# Minibinder variants against an actinomycete S1 peptidase domain

The target is a peptidase S1 domain-containing protein from Actinomycetes, and the sequence shown may be a single domain of it. Its binding site consists mostly of loops, with contributions from several strands and a short helical segment.

Target sequence: MRSASPFGTPGVQRTARPTVGAARVGAVFSDNGSGGHFCTASIVDSPGDSVILTAAHCVHGGKGGHESTDLMFVPGYRDGDAPYGEWPITHVVVDKRWVRHSDPNYDVAFADVATVHGRRVGDVFGGNKLGYDRGYRLRVQITGYPASTEQPITCGNDTTRFSAGQLRIECTGFPGGTSGSPWVTDLDRETHIGTVVGVIGGYQTGGATPDVSYSPYFGNGVLDLYRTAVRDEQH

Starting minibinder, 79 residues: MKNYTKKELLKIFREVLSKYPKGILSIFLSPYGKVEVEGSILKLYIKKEVLEENEHIQQAIKELKEILGDDNVEVIPLD

Predicted starting complex, target first:
């Protein structure tokens, strides 16, 4: 049952079923001794089938920081299993405004992942299409990996404008580890491919509580980052 | 000092940190810090400036010590 709030009715998270759409979303692991995943990423459609999308703070420390190393993307991760393999992150694309200033409006990153046994990550189930300049009020489904659990969660709700550079969504149960979770709209009923229009990130690193999350607005700056990742994918 | 396995220490670490703003967990991971387990001690490496200035990090460390025991959590500032 949903409760009233000044921003509409909150969405309630549930465990995501192991669907094709959920398989495009994966856990991000670090080789720094934590023993688990800490962020979420998803596959984005690209000509080289090797591009993923996450929050910049998942892969780069921002002002005074550096790019993270030894990261692994695990699409469809569940209960310790990698049913679609583990994919090293080899190249990260972040905006200079994140690098120089930790600008929350650019807390978004694309990355290239390695081929594994002759396969590209997009060969699994393809990627969501990148959406940009789609406005501030959208019906989205978000899917992500809480750091405290071993199964993904999902929630649908309407977004609202927080600022010119930020979207807001009320979805309960999205704690640390859900940074980078894709905000997907326009899901095609036959292909289960949607349009990704946000990631959990930005204001308050994606949100101070599990019940409210933020995303940088996907405008031309984000499109430029995507184009860079696609160009770097060719090399 | 209480006895914990590595799995228990990391589970509690992740459960506690996941309740704070979403990016707080990431601060203990590359590029800003490191988490290790040595015996029954959870070792938290973090840049000195972050440790001194970030109230959420300070609160998270306090909570970890309350749950695990003061002797079971070691905080190592990095320059």
């Amino acid at each position: 049952m949903r409760s009233a709030s000044p921003f509409g009715t909150p969405g309630v998270q549930r465990t995501a079923r192991p669907t094709v759409g959920a398989a495009r979303v994966g856990a991000v692991f670090s080789d720094n001794g934590s023993g688990g995943h800490f962020c979420t990423a998803s596959i984005v459609d690209s000509p080289g089938d090797s591009v993923i999308l996450t929050a910049a703070h998942c892969v780069h420390g921002g002002k005074g920081g550096h790019e993270s190393t030894d990261l692994m993307f695990v699409p469809g991760y569940r209960d310790g299993d990698a049913p679609y393999g583990e994919w090293p992150i080899t190249h990260v694309v972040v905006d200079k405004r994140w690098v120089r200033h930790s600008d929350p409006n650019y807390d978004v990153a694309f990355a290239d992942v390695a081929t594994v046994h002759g396969r590209r990550v997009g060969d699994v189930f393809g990627g969501n299409k990148l959406g940009y300049d789609r406005g501030y009020r959208l019906r989205v489904q978000i899917t992500g990996y809480p750091a405290s659990t071993e199964q993904p969660i999902t929630c649908g709700n309407d977004t609202t404008r927080f600022s010119a550079g930020q979207l807001r969504i009320e979805c309960t149960g999205f704690p640390g580890g859900t940074s980078g979770s894709p905000w997907v709209t326009d899901l095609d009923r036959e292909t289960h491919i949607g349009t990704v229009v946000g990631v959990i990130g930005g204001y308050q690193t994606g949100g101070a509580t599990p019940d409210v999350s933020y995303s940088p607005y996907f405008g031309n700056g984000v499109l430029d980052l995507y184009r860079t990742a696609v160009r770097d994918e060719q090399h | 000092m209480k006895n914990y396995t590595k799995k228990e220490l990391l589970k509690i670490f992740r459960e506690v940190l996941s309740k704070y703003p979403k990016g707080i967990l990431s601060i203990f991971l590359s590029p800003y810090g490191k988490v290790e387990v040595e015996g029954s001690i959870l070792k938290l490496y973090i840049k000195k400036e972050v440790l001194e200035e970030n109230e959420h990090i300070q609160q998270a460390i306090k909570e970890l010590k309350e749950i695990l025991g003061d002797d079971n959590v070691e905080v190592i500032p990095l320059d």

The binder meets this site through its first two helices and the loop after each. Every effect on binding described here, like every structure, is computed by a prediction model rather than measured. Each candidate is built on the parent sequence, the best design so far, and compared with it.

## 1. K22→E

Binder K22, in the loop between helices 1 and 2, hydrogen-bonds to target S213 and the backbones of F174, G207, T209 and V212, while resting against F174, I200 and G206. With glutamate, predicted affinity is far lower. The binder can no longer be placed reliably, probably because backbone carbonyls that suit an ammonium group repel a carboxylate.

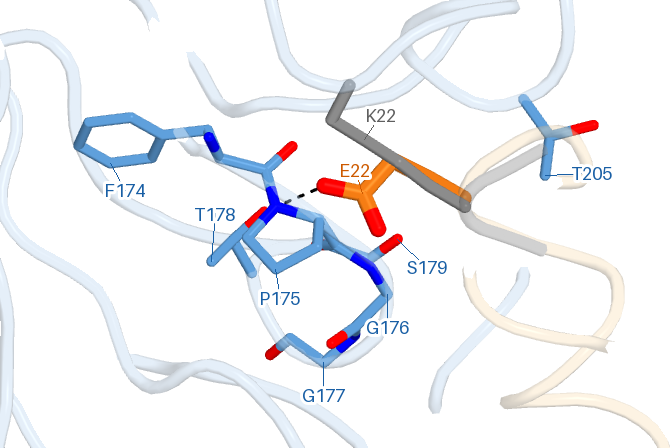
K22→E, with the old side chain gray, the new one orange and target residues, including F174, G176 and S179, blue. Throughout, dashed lines are the polar contacts of just the one model drawn; the discussion ignores those that don't recur across predictions.

## 2. S26→F + S30→T

Binder S26, in helix 2, grazes target F38, C39 and H57, and binder S30, in the following loop, brushes target N32 and S68. The pair gives a predicted loss. F26 only skims target H57, and T30 target S68 and T69, so the added bulk appears to buy no packing. Neither mutation can be blamed individually.

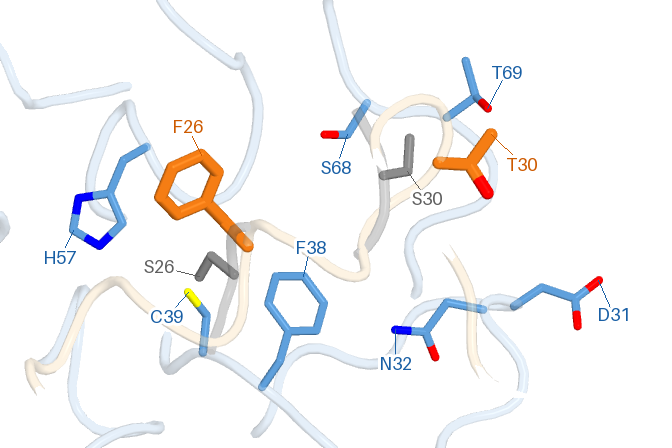
S26→F + S30→T, with target residues including F38, H57, S68 and T69.

## 3. Y20→F

The binder's loop residue Y20 makes marginal contact with target A208. Predicted affinity is essentially unchanged, and the parent sequence stays. Phenylalanine keeps the same light contact, suggesting that the hydroxyl contributes little.

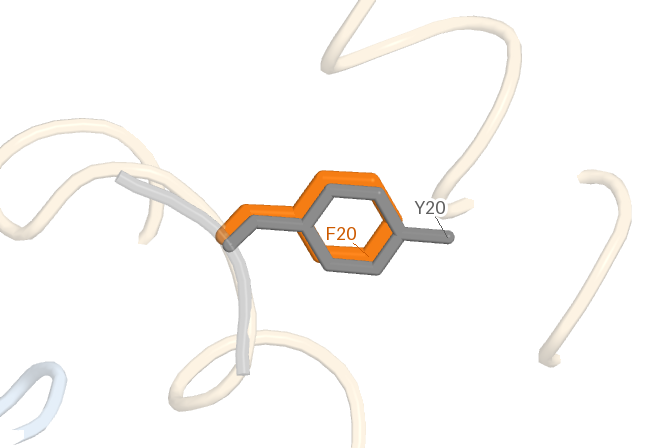
Y20→F, with no target residue near enough to be drawn.

## 4. K22→Y

Tyrosine replaces the binder lysine that reaches past target F174 and I200 to S213. The modelled interaction gets much weaker, and no dependable binding geometry emerges. A rigid, neutral ring probably reproduces neither lysine's slender shape nor its set of hydrogen bonds.

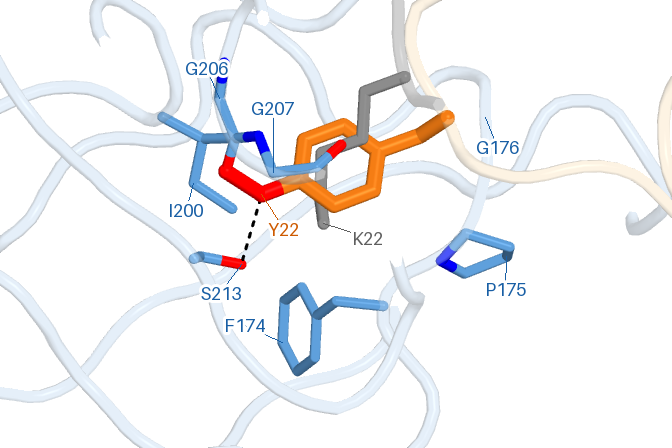
K22→Y among target residues including F174, I200 and S213.

## 5. R14→N + K22→T

Binder R14, in helix 1, lies against target G36 and A147 and hydrogen-bonds to the A147 backbone, while binder K22 bonds to target S213 and the surrounding backbone. Shortening both brings a large predicted loss, with the binder's placement uncertain. Losing the lysine is a plausible cause, although this candidate cannot separate the mutations.

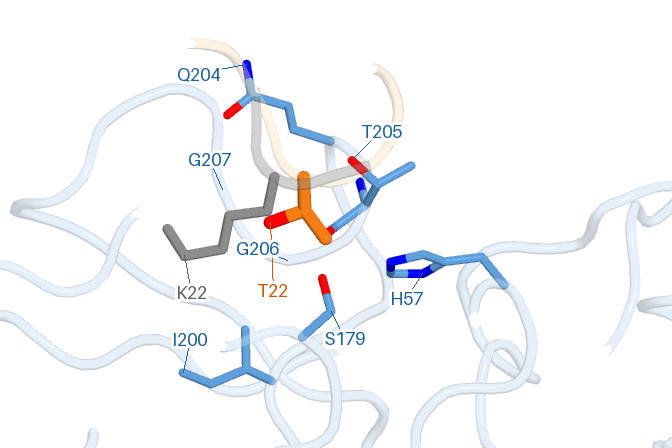
K22→T, with the variant laid onto the earlier design's pose near target H57, S179 and I200.

## 6. E15→S

Binder E15, in helix 1, has only glancing contact with target S148. Predicted affinity is higher with serine, and this candidate becomes the parent sequence. S15 touches target S148 just as lightly, while binder K22 gains packing against target P175. The contacts at position 15 do not explain the gain.

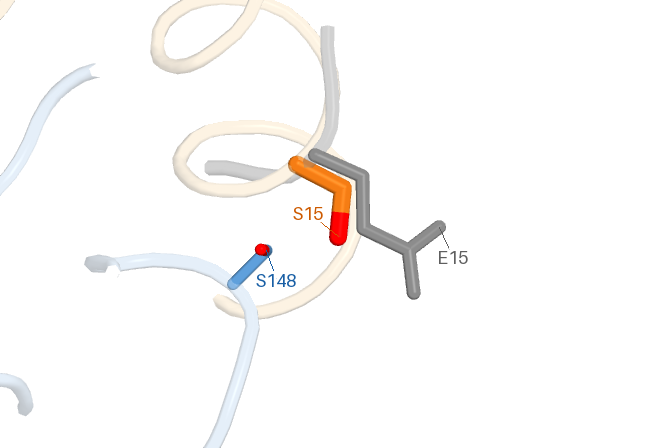
E15→S beside target S148.

## 7. K22→V + S30→L

Binder K22 occupies the pocket lined by target F174, P175, I200 and G206, whereas binder S30 scarcely reaches target S68. The result is a large predicted loss, without a trustworthy pose. Valine is short and has no side-chain donor, which probably leaves the pocket unsatisfied, but the leucine may also contribute.

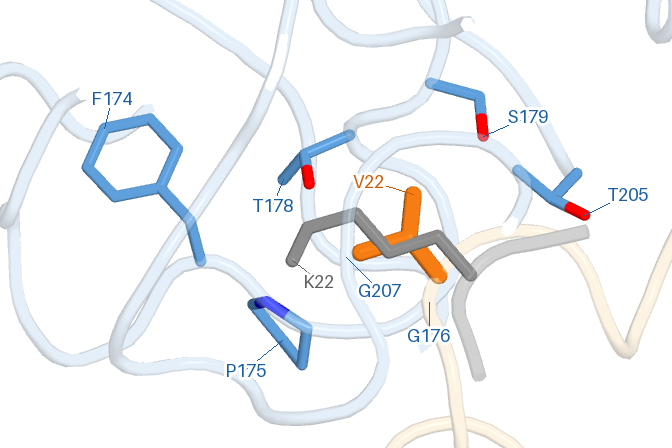
K22→V with target residues including F174, P175 and S179.

## 8. L25→A

In helix 2, binder L25 rests on target F38. The modelled interaction gets weaker with alanine, which hardly reaches the ring. Binder S26 now packs against target F38 and H57, but binder S18 and K22 lose packing on target G176. The leucine probably supplies useful hydrophobic cover for F38.

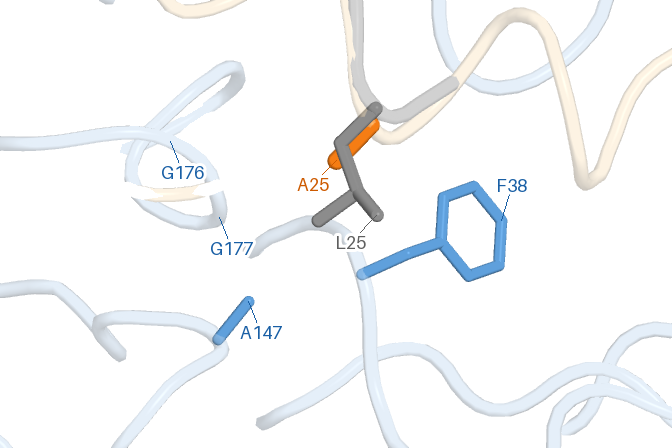
L25→A with target F38, A147, G176 and G177.

## 9. L29→H

Binder L29, at the end of helix 2, sits against target S34 and F38. Histidine gives a large predicted gain and is carried forward. It keeps the F38 contact, packs against target S30 and hydrogen-bonds to target S30 and S34. Binder R14 also trades a salt bridge with target E150 for contacts with target H37. The imidazole likely suits this mixed patch because it offers the phenylalanine a flat face and the serines polar nitrogens.

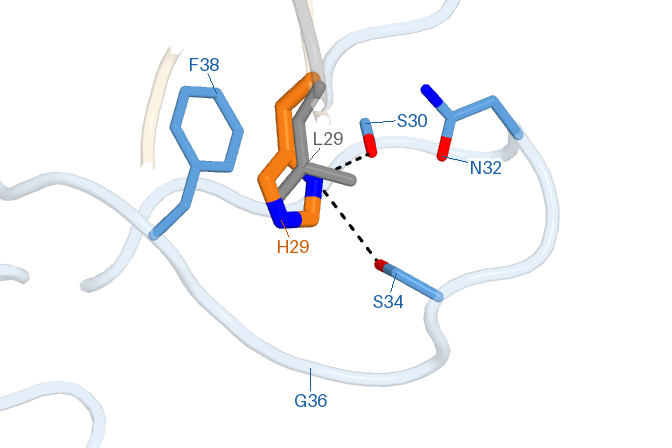
L29→H with target S30, N32, S34, G36 and F38.

## 10. K22→T

Threonine is now the only change, replacing the binder lysine that bonds to the backbones of target F174, T209 and V212. Predicted affinity is far lower, and the complex has no well-defined arrangement. This mutation is therefore damaging without R14→N, presumably because threonine's hydroxyl falls well short of the lysine's partners.

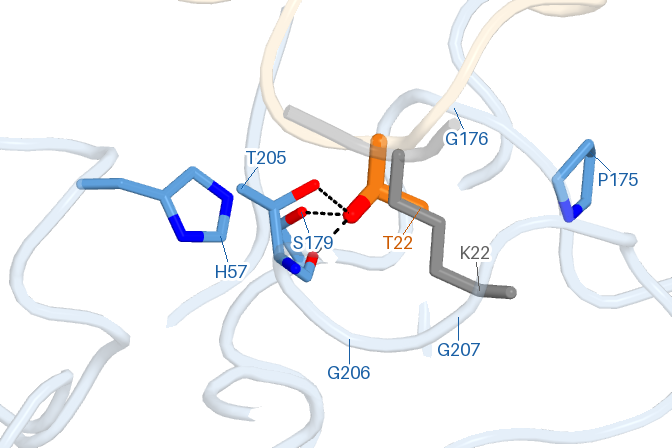
K22→T near target residues including H57, S179 and G207.

## 11. P21→N

Binder P21, in the loop just before the lysine, leans on target A208. A predicted loss follows, even though asparagine hydrogen-bonds to target T205 and the Q204 backbone. Binder R14 also shifts from target H37 to G35 and E150. Proline may hold the loop in a shape worth more than the new hydrogen bonds.

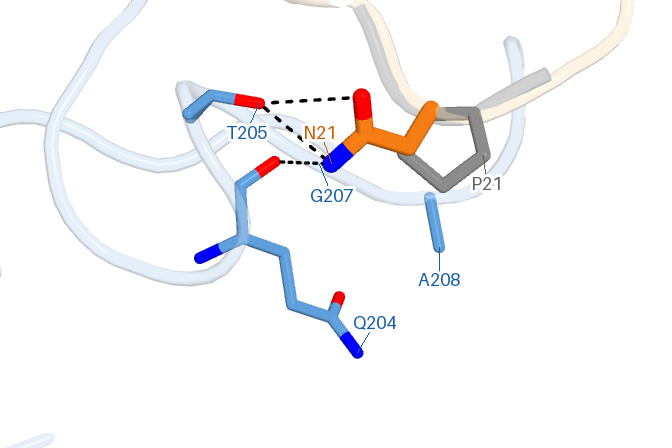
P21→N with target Q204, T205, G207 and A208.

## 12. S30→R

The binder's loop residue S30 lies at the edge of contact with target N32 and S68. With arginine, the modelled interaction gets much weaker. R30 forms salt bridges with target D31 and D70, but binder L25 leaves target F38 and binder F28 loses its backbone hydrogen bond to target N32. Accommodating the long side chain seems to unseat helix 2.

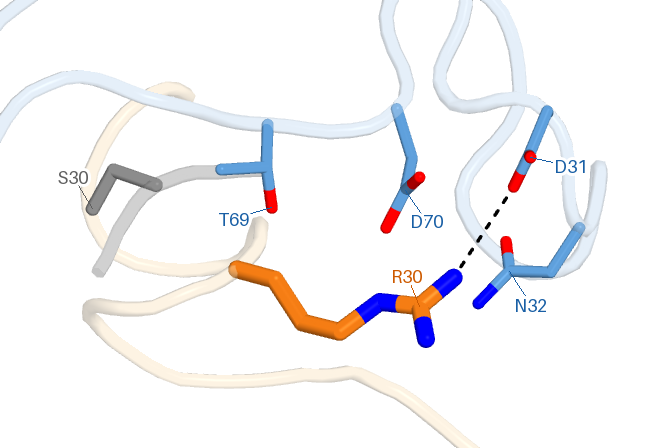
S30→R, with the old binder laid onto the new pose near target D31, N32, T69 and D70.

## 13. V35→L

Binder V35, in strand 1, is in contact with target S34. Predicted affinity is far lower with leucine, which makes no consistent target contact. Binder L10 also loses target S34, and binder R14 loses its packing on target G36. The compact, β-branched valine may support both the strand and the placement of helix 1.

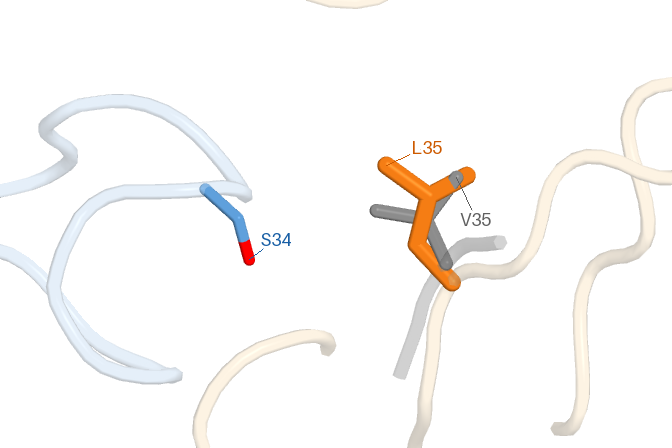
V35→L beside target S34.

## 14. S15→E + Y32→E

Binder S15, which grazes target S148, returns to its starting identity. The binder's loop residue Y32 lies against target G61 and G65 and hydrogen-bonds to the backbones of G61, K63 and G65. Together the mutations give a predicted gain, and both enter the parent sequence.

E15 remains peripheral, while E32 packs against target G65 and bonds to the H66 backbone. Binder S26, P31 and K47 gain contacts with target F38, E67 and G64, respectively. A carboxylate can accept hydrogen bonds from backbone amides, which may suit this target loop, but Y32→E is not tested alone.

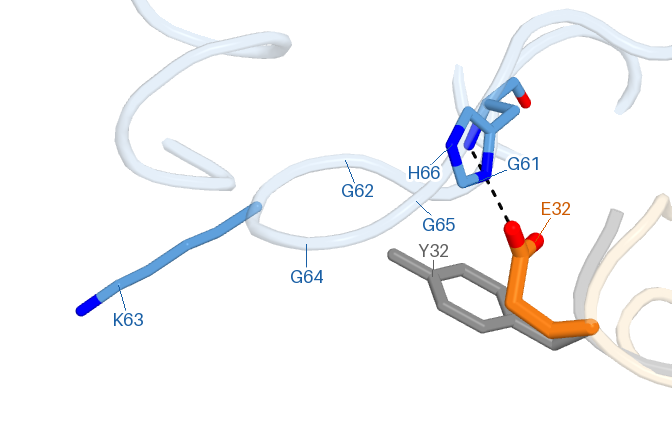
Y32→E beside the target loop from G61 to H66.

## 15. K22→I + K47→L

Binder K22 fills the pocket by target F174 and S213, and binder K47, in strand 2, hydrogen-bonds to the backbone of target G64. Replacing both produces a large predicted loss. I22 keeps the backbone bond to target G207 and packs against target S179, I200, G206 and G207, but the side-chain hydrogen bonds vanish. L47 has no stable target contact. The missing polar bonds are the likely cause, though each mutation's share is unknown.

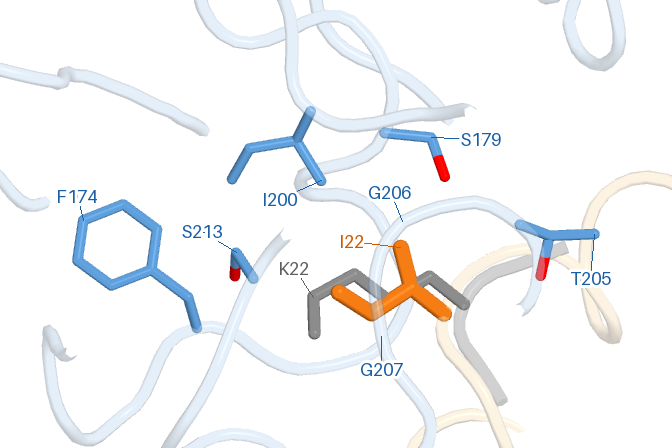
K22→I among target residues including S179, I200, G206 and G207.

## Final design and what the target favors

Candidate 14 is the best overall, with a confidently modelled interface and far higher predicted affinity than the start. Because position 15 reverts, its net mutations are L29→H + Y32→E.

Final sequence: MKNYTKKELLKIFREVLSKYPKGILSIFHSPEGKVEVEGSILKLYIKKEVLEENEHIQQAIKELKEILGDDNVEVIPLD

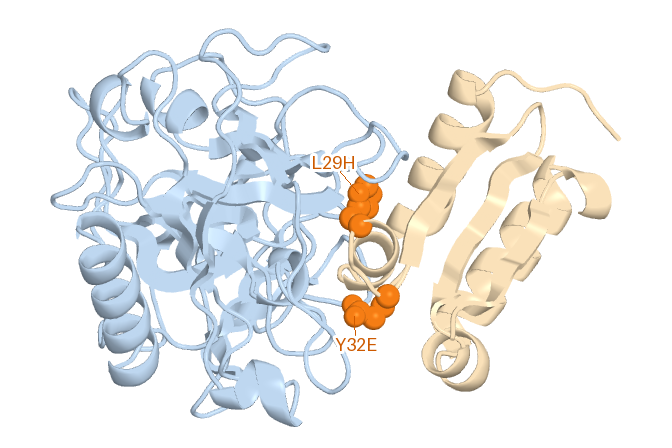
The final complex, with the target pale blue, the binder pale orange and side chains that differ from the start as orange spheres.

The predictions favor lysine at binder position 22, where a long, positively charged side chain reaches target S213 and the nearby backbone. Every candidate that replaces it, whether with an acidic, aromatic or β-branched residue, shows a large predicted loss. Around target F38, they favor a hydrophobic leucine at binder position 25 and a histidine at 29 that both packs and hydrogen-bonds. Glutamate at 32, facing target G65 and H66, is favored in combination with E15.

Elsewhere on the binder, the predictions support keeping proline at 21, valine at 35 and a small residue at 30, while position 20 accepts tyrosine or phenylalanine. They disfavor adding hydrogen bonds or salt bridges at the expense of existing packing, as with asparagine at 21 or arginine at 30.